# Fitting a nanobody to a surface of rings and charges

How can a binder cover aromatic rings while satisfying the charged side chains beside them? Nonpolar surfaces gain from being buried, but charges need partners to replace the water they lose. That is the problem at this site on a nuclear transport factor 2 family protein.

Target sequence: MIKENDVVKWMEEFRNAWVNKDKDRVLSLFSETKNYYERPFKSATTKEEIQSYWNDIDNLTDITLDYEIYAIENDVACIHWVNKYTYQEKRYHLDGVFMIKFDEFKNCIEFRQWWFME

Starting nanobody: QVQLVESGGGSVQAGGSLRLSCAASGQTYLLYAMGWFRQAPGKEREGVAALNTDYGITYYADSVKGRFTVSLDNAKNTVYLQMNSLKPEDTALYYCAATTSAFYVEDVFGAMSYWGQGTQVTVSA

In silico complex, binder last:
Amino acid sequence: MIKENDVVKWMEEFRNAWVNKDKDRVLSLFSETKNYYERPFKSATTKEEIQSYWNDIDNLTDITLDYEIYAIENDVACIHWVNKYTYQEKRYHLDGVFMIKFDEFKNCIEFRQWWFME
Amino acid sequence: QVQLVESGGGSVQAGGSLRLSCAASGQTYLLYAMGWFRQAPGKEREGVAALNTDYGITYYADSVKGRFTVSLDNAKNTVYLQMNSLKPEDTALYYCAATTSAFYVEDVFGAMSYWGQGTQVTVSA
């Protein structure tokens, strides 16, 4: 079963990859992902489709991600996060929730998020 | 991968109308936004009109507000630009564009990752 340390490890790798704009590292975290929801109703199911959401990361600067694990039930983690970044001198601020389902090898197999941009 | 094919360009007299079409194919359900850009000779490419594919929220350049209308036919994965009250200064090569990204949603014109080949619009006096 997934434990808090497993989720923290995954989230720290994700946060570091995001902050350093390491697109290849971000995509490796989703290598086993069967369903990737950038937003509700629409699921990317291939590595190429998931990659398309991250193509513009190089346009961003000063990226931060803070998070708090609210719950772990069975193999699903519920995580509150706050993401900030700059594009063309404008500061963006996002607040959201991940629901991440893990397999027995601690890989993300389903990634869901809901978020709002202030 | 998403592919975009424009049609509907041509020549018209000032005051006339044209409707541009852009058919999207491939992984179209992943699209966040679609829209239109134009580039006149000697000028930089500029955003004209765009929409959010989920909710139909539209964005327009000030120079075309009230004259141009962008719309989406989800069943055909086709975005349209209805151009009314055309002026000679609307003469340009018009490009369809799209993105899967929402990183900077208030600057939707800056987010475009997929581009068509362009269709010429010429407006004569």
């Amino acid at each position: 079963m997934i434990k808090e340390n497993d989720v923290v490890k995954w989230m720290e790798e994700f946060r570091n990859a995001w902050v350093n704009k390491d697109k290849d590292r971000v995509l490796s975290l989703f290598s086993e992902t069967k369903n990737y929801y950038e937003r509700p109703f629409k699921s990317a199911t291939t590595k190429e489709e998931i990659q398309s959401y991250w193509n513009d990361i190089d346009n961003l600067t000063d990226i931060t991600l803070d998070y708090e694990i609210y719950a772990i039930e069975n193999d699903v983690a519920c995580i509150h996060w706050v993401n900030k970044y700059t594009y063309q001198e404008k500061r963006y601020h996002l607040d959201g929730v991940f629901m991440i389902k893990f397999d027995e090898f601690k890989n993300c197999i389903e990634f869901r998020q809901w978020w709002f941009m202030e | 991968q998403v592919q975009l094919v424009e049609s509907g360009g041509g020549s018209v007299q000032a005051g006339g109308s044209l409707r541009l079409s852009c058919a999207a194919s491939g992984q179209t359900y992943l699209l966040y936004a679609m829209g239109w850009f134009r580039q006149a000779p000697g000028k930089e490419r500029e955003g004209v009109a765009a929409l959010n594919t989920d909710y139909g929220i539209t964005y327009y350049a000030d120079s075309v507000k009230g004259r141009f209308t962008v719309s989406l036919d989800n069943a055909k994965n086709t975005v349209y630009l209805q151009m009314n009250s055309l002026k000679p200064e609307d003469t340009a090569l018009y490009y369809c564009a799209a993105t899967t990204s929402a990183f900077y949603v208030e600057d939707v014109f800056g987010a475009m990752s997929y581009w068509g080949q362009g269709t010429q619009v010429t407006v004569s006096a």

All structures and binding outcomes here are computed, not measured. Numbering runs sequentially along each chain, without an antibody scheme.

Initially, the nanobody's CDR1 loop meets target R39, E49 and Y53, CDR2 pairs with R39 and K42, and CDR3 reaches Y85, Y87 and W115. Each round mutates the best design so far, the incumbent.

## Round 1: Y29H, F103H, V105T

What do three more polar side chains do? The variant ranks higher and becomes the incumbent.

The pose shifts. In CDR1, H29 packs against target E49 and Y53 and hydrogen-bonds to S52. In CDR3, H103 trades phenylalanine's contacts around target W18 and W54 for Y87, Y92 and M117, staying beside Y85. T105 loses valine's contact with target M117. No mutation can be credited alone.

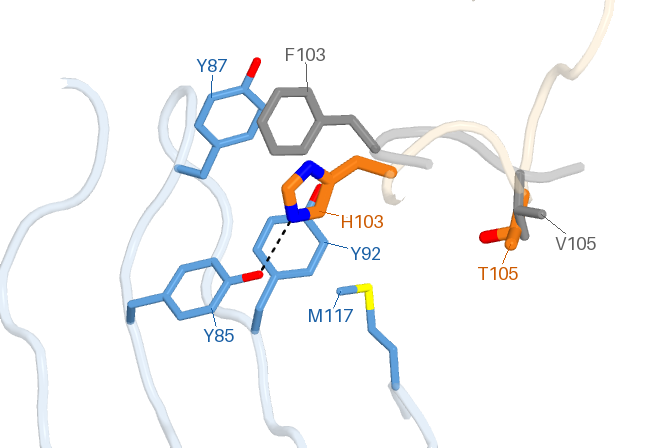
F103H and V105T near target Y85, Y87, Y92 and M117, with old side chains gray, new ones orange and target residues blue. Dashes in these pictures mark polar contacts in a single prediction; the text counts only contacts that most of the models share.

## Round 2: H103M, T105I, E106D

Does CDR3 suit two greasier residues and a shorter acid? This combination ranks far lower.

Methionine removes the ring of H103, which hydrogen-bonds to target Y85, while T105 and E106 have no stable contacts to lose. That suggests position 103 matters, though the variant cannot be placed reliably.

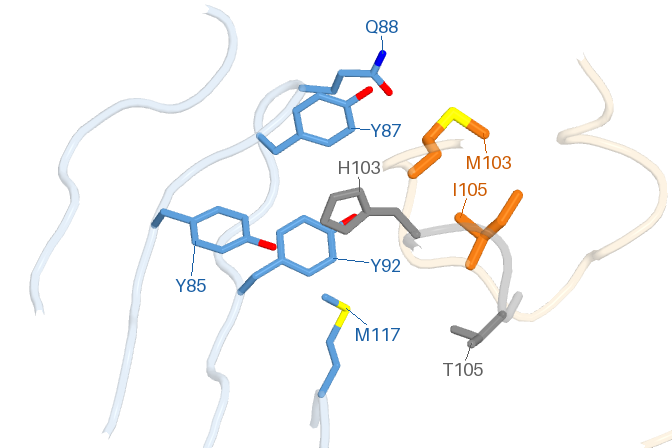
H103M and T105I near target Y85, Y87 and Y92.

## Round 3: Y32A, H103Y

What if one ring goes and another grows? The pair is computed to be strongly unfavorable.

Alanine deletes the CDR1 ring lying against target R39 and W115, and tyrosine may be too large for histidine's place. With no dependable pose, both explanations are inferences.

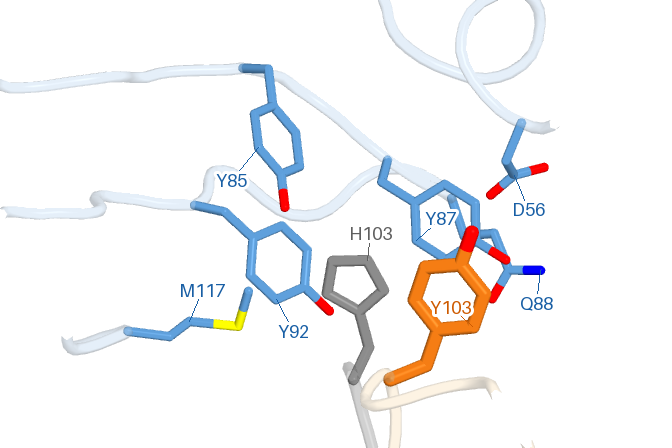
H103Y beside target Y85, Y87 and Y92.

## Round 4: T28V, H103I, E106S

Can isoleucine replace histidine, alongside two other swaps? The design falls far below the incumbent.

Its placement is uncertain. Beforehand, binder T28 only grazes target K42 and E106 has no regular partner, so losing the polar ring among the target's tyrosines seems the likeliest cost.

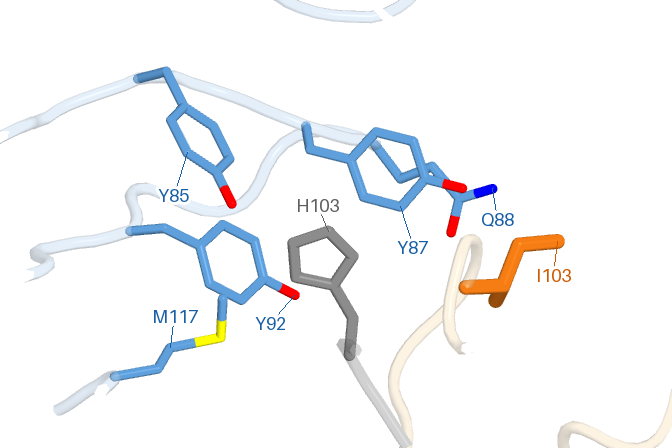
H103I with target Y85, Y87 and M117.

## Round 5: T28V, L30D, L31Y

How does CDR1 fare without its leucines? It ranks much lower.

No clear pose emerges. Binder L30 normally covers target S52 and Y53, where burying aspartate's charge is probably costly. A tyrosine at 31 might also disturb that position's backbone hydrogen bond to target R39.

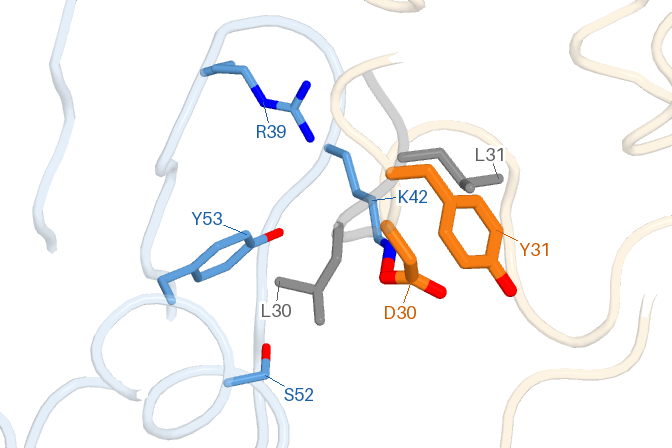
L30D and L31Y near target R39, K42, S52 and Y53.

## Round 6: L31W, T53H, D54G

What about two new rings and a glycine? Together they are computed to be very unfavorable.

Glycine removes CDR2's salt bridge to target R39, while binder positions 31 and 53 add bulk near the same arginine. Either could matter, but the geometry is unresolved.

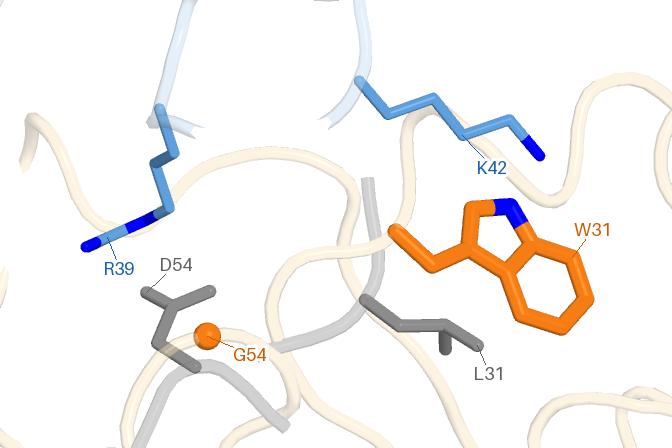
D54G and L31W beside target R39 and K42.

## Round 7: L30F, L31M, T53K

Do other hydrophobic residues work, with a lysine added? The variant ranks far lower.

It finds no convincing pose. Binder T53 lightly touches target R39 and K42, so lysine there may be repelled. Phenylalanine may also fit poorly where L30 meets target S52 and Y53.

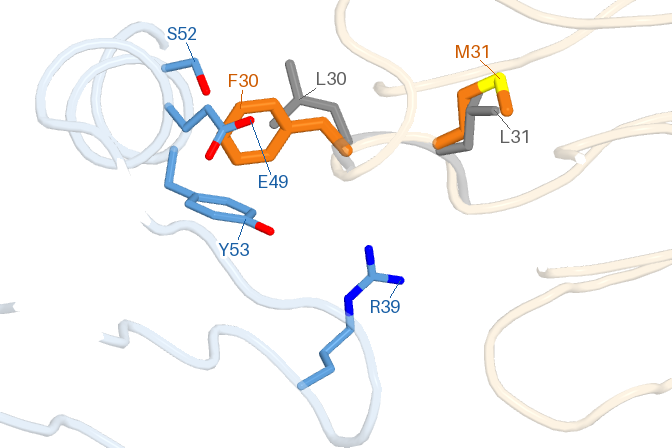
L30F and L31M near target R39, E49, S52 and Y53.

## Round 8: T100I, E106D

What follows when CDR3 gains an isoleucine and shortens an acid? The change is computed to be favorable, and both mutations carry forward.

Neither old residue has a lasting contact. In a shifted pose, I100 rests against target S52 and Y53, and its backbone hydrogen-bonds to R39. D106 forms a salt bridge with target K90 and touches M117. Both nonpolar cover and charge pairing plausibly contribute.

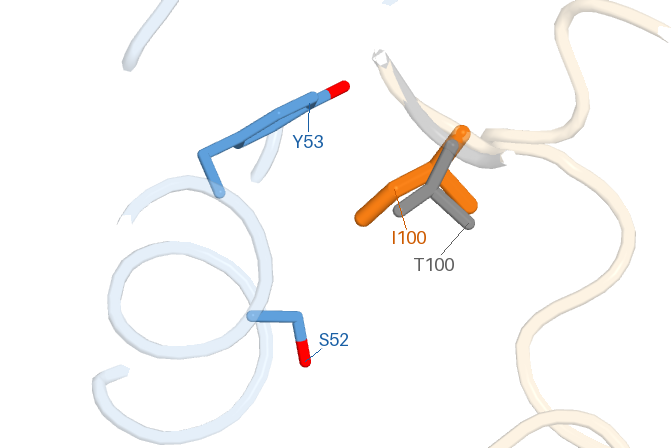
T100I beside target S52 and Y53.

## Round 9: Y32A, D54Q, T105W

How does one mutation in each loop turn out? It ranks far below the new incumbent.

Alanine removes the ring against target R39, and glutamine cannot keep aspartate's salt bridges to R39 and K42. Tryptophan replaces T105, which now hydrogen-bonds to target Y92. The new contacts cannot be modelled with confidence.

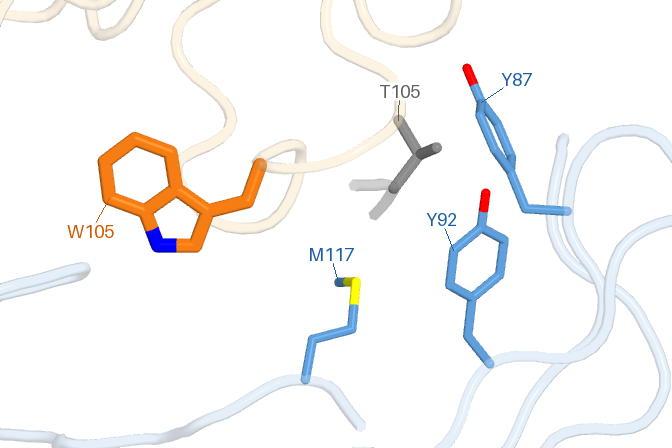
T105W near target Y87, Y92 and M117.

## Round 10: L31F, I100V, Y114L

Can three hydrophobic side chains be resized? Doing so is computed to be highly unfavorable.

Valine offers target S52 and Y53 one carbon less than isoleucine, and phenylalanine might displace L31's backbone from target R39 and K42. Binder Y114 has little contact to lose. The pose is too uncertain to confirm a cause.

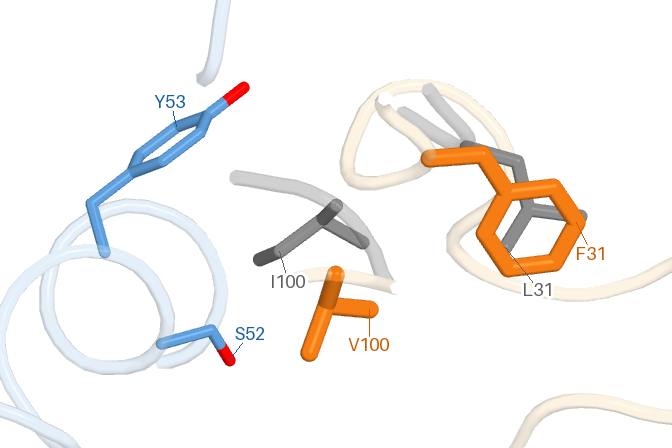
I100V and L31F with target S52 and Y53.

## Round 11: Y32F, G110T

What if tyrosine loses its hydroxyl and glycine gains a side chain? The result ranks much lower.

F32 still lies against target R39. In CDR3, however, T110 loses glycine's backbone hydrogen bond to target Y87. Glycine's small size and flexibility may be what permits that close approach.

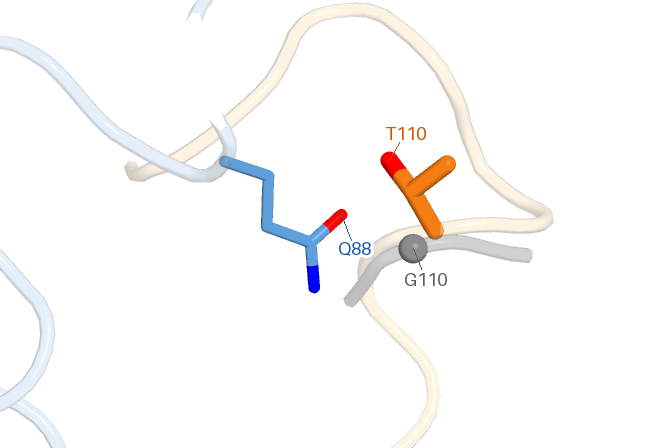
G110T beside target Q88.

## Round 12: I100M, Y114K

Do long, flexible side chains suit CDR3? These two are computed to be strongly unfavorable.

The pose shifts, and neither holds a contact. Position 100 loses its packing on target S52 and Y53 and its bond to R39, probably a greater loss than Y114's faint touch on target S52.

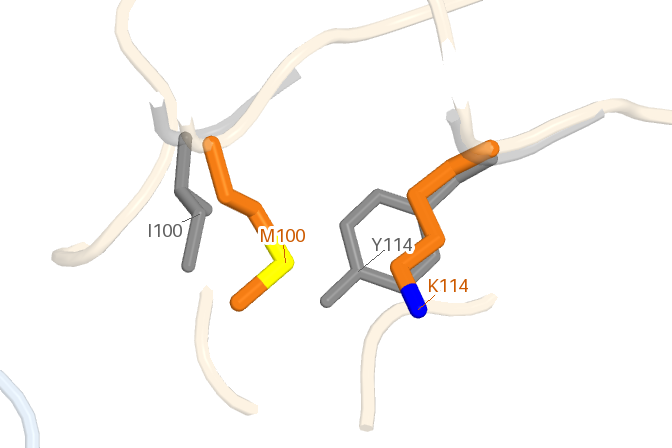
I100M and Y114K, with no target residue close enough to draw.

## Round 13: I57T, S101N

What do a threonine in CDR2 and an asparagine in CDR3 bring? The design ranks higher and replaces the incumbent.

Whereas S101 only brushes target E38, the longer N101 hydrogen-bonds to the backbone of target Y53. Binder L30 gains packing on that tyrosine too. Binder position 57 has no persistent contact before or after, making asparagine the likelier contributor.

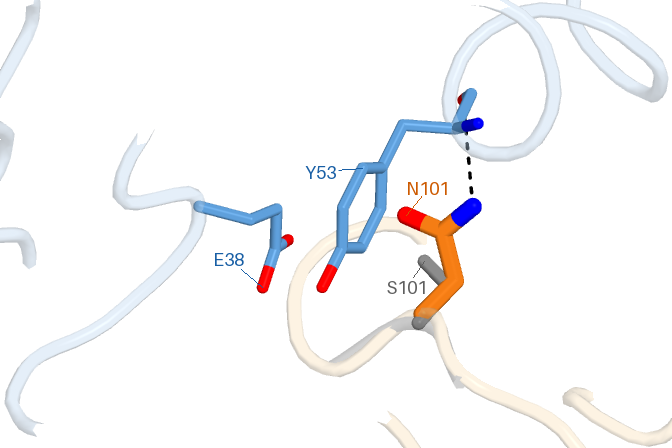
S101N near target E38 and Y53.

## Round 14: Q27I, Y32R

Can CDR1 exchange an amide for a hydrocarbon and a ring for a charge? The variant ranks far lower.

Q27 packs against target E49 and hydrogen-bonds to S52, but isoleucine scarcely reaches either. R32 keeps tyrosine's contact with target R39, possibly at the price of repulsion. Binder I100 and G110 also lose backbone hydrogen bonds.

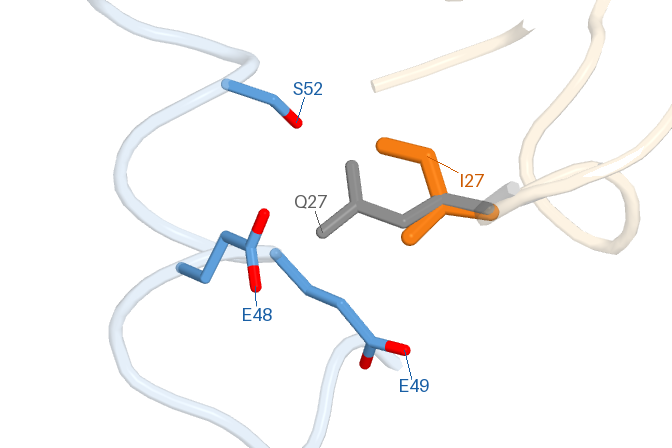
Q27I near target E48, E49 and S52.

## Round 15: L31I, I100F, Y104M

What if CDR3 gains one ring and loses another while CDR1 takes an isoleucine? The trio is computed to be very unfavorable.

M104 retains contact with target L60, Y85 and Y87, but loses tyrosine's packing on D56 and bond to the Y53 backbone. F100 keeps its packing yet loses target R39, and I31 loses target K42. Greasy contact apparently cannot replace these hydrogen bonds.

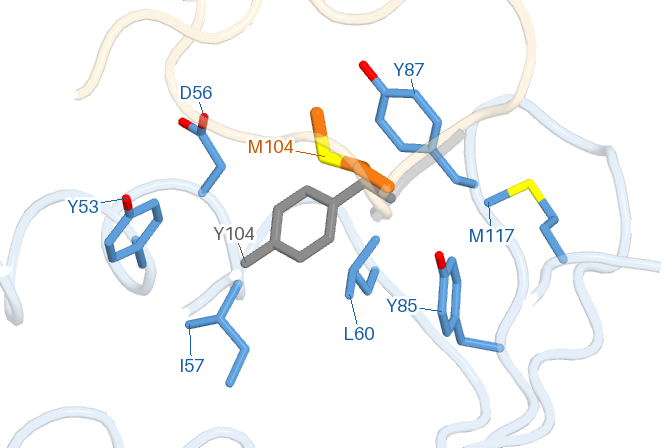
Y104M among target Y53, D56, L60 and Y87.

## Round 16: Q27N, A102K

How do a shorter amide and a new lysine fare? They rank far below the incumbent.

N27 loses glutamine's contacts with target E49 and S52. K102 keeps alanine's contact with target W115 and adds M117, but the pose shifts and binder L30 loses target R39 and A44. The extra bulk may unseat CDR1.

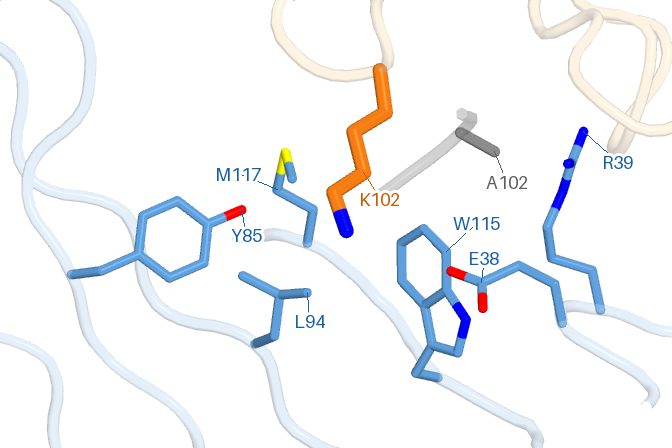
A102K near target E38, R39, W115 and M117.

## Round 17: L30P, I100L, G110K

Do the loops accept proline, leucine and lysine? The set is computed to be strongly unfavorable.

No trustworthy pose results. All three original residues make backbone hydrogen bonds: L30 and I100 to target R39, and G110 to target Y87 and Q88. Adding proline and removing glycine could distort those backbones.

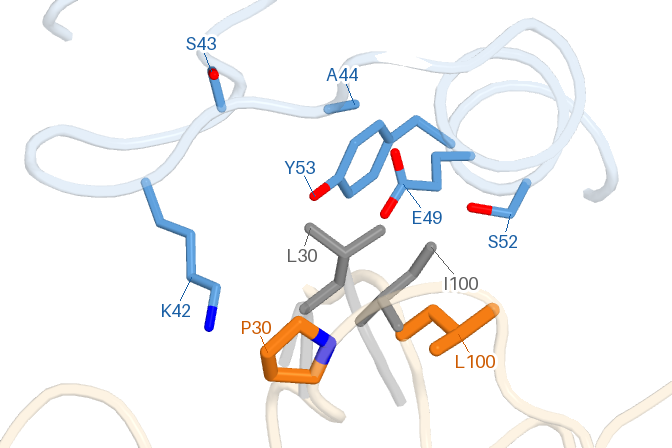
L30P and I100L near target A44, E49, S52 and Y53.

## What this target wants

The best design comes from round 13 and ranks far above the start, with a confidently predicted interface. It carries Y29H, I57T, T100I, S101N, F103H, V105T and E106D.

Final sequence: QVQLVESGGGSVQAGGSLRLSCAASGQTHLLYAMGWFRQAPGKEREGVAALNTDYGTTYYADSVKGRFTVSLDNAKNTVYLQMNSLKPEDTALYYCAATINAHYTDDVFGAMSYWGQGTQVTVSA

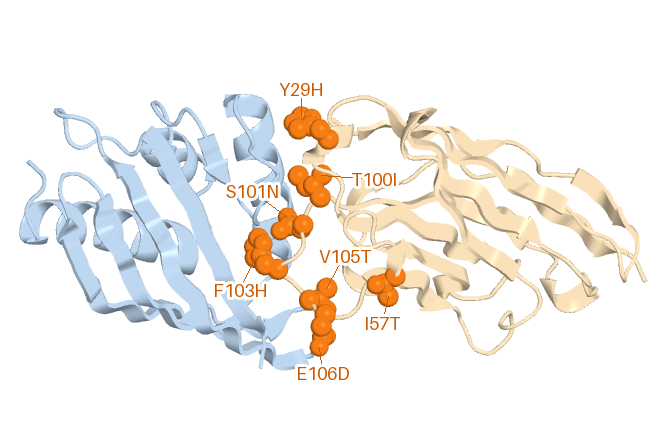
The final complex, with the target pale blue, the binder pale orange and mutated side chains as orange spheres.

Because mutations always come in groups, preferences at single positions are inferences. Around target R39 and K42, the predictions favor an acid at binder position 54, tyrosine at 32, and leucines at 30 and 31 whose backbones make hydrogen bonds. Along the target helix bearing E49, S52 and Y53, they favor nonpolar packing from binder L30 and I100, flanked by hydrogen bonds from Q27, H29 and N101.

At the target's aromatic patch, they favor a small residue at binder position 102, followed by H103, Y104 and T105, which both pack and hydrogen-bond. Binder D106 pairs with target K90, and glycine at 110 brings the backbone against target Y87 and Q88.

The predictions argue against positive charge near target R39, an acid or proline at binder position 30, a side chain at 110, and trading hydrogen bonds for hydrophobic bulk.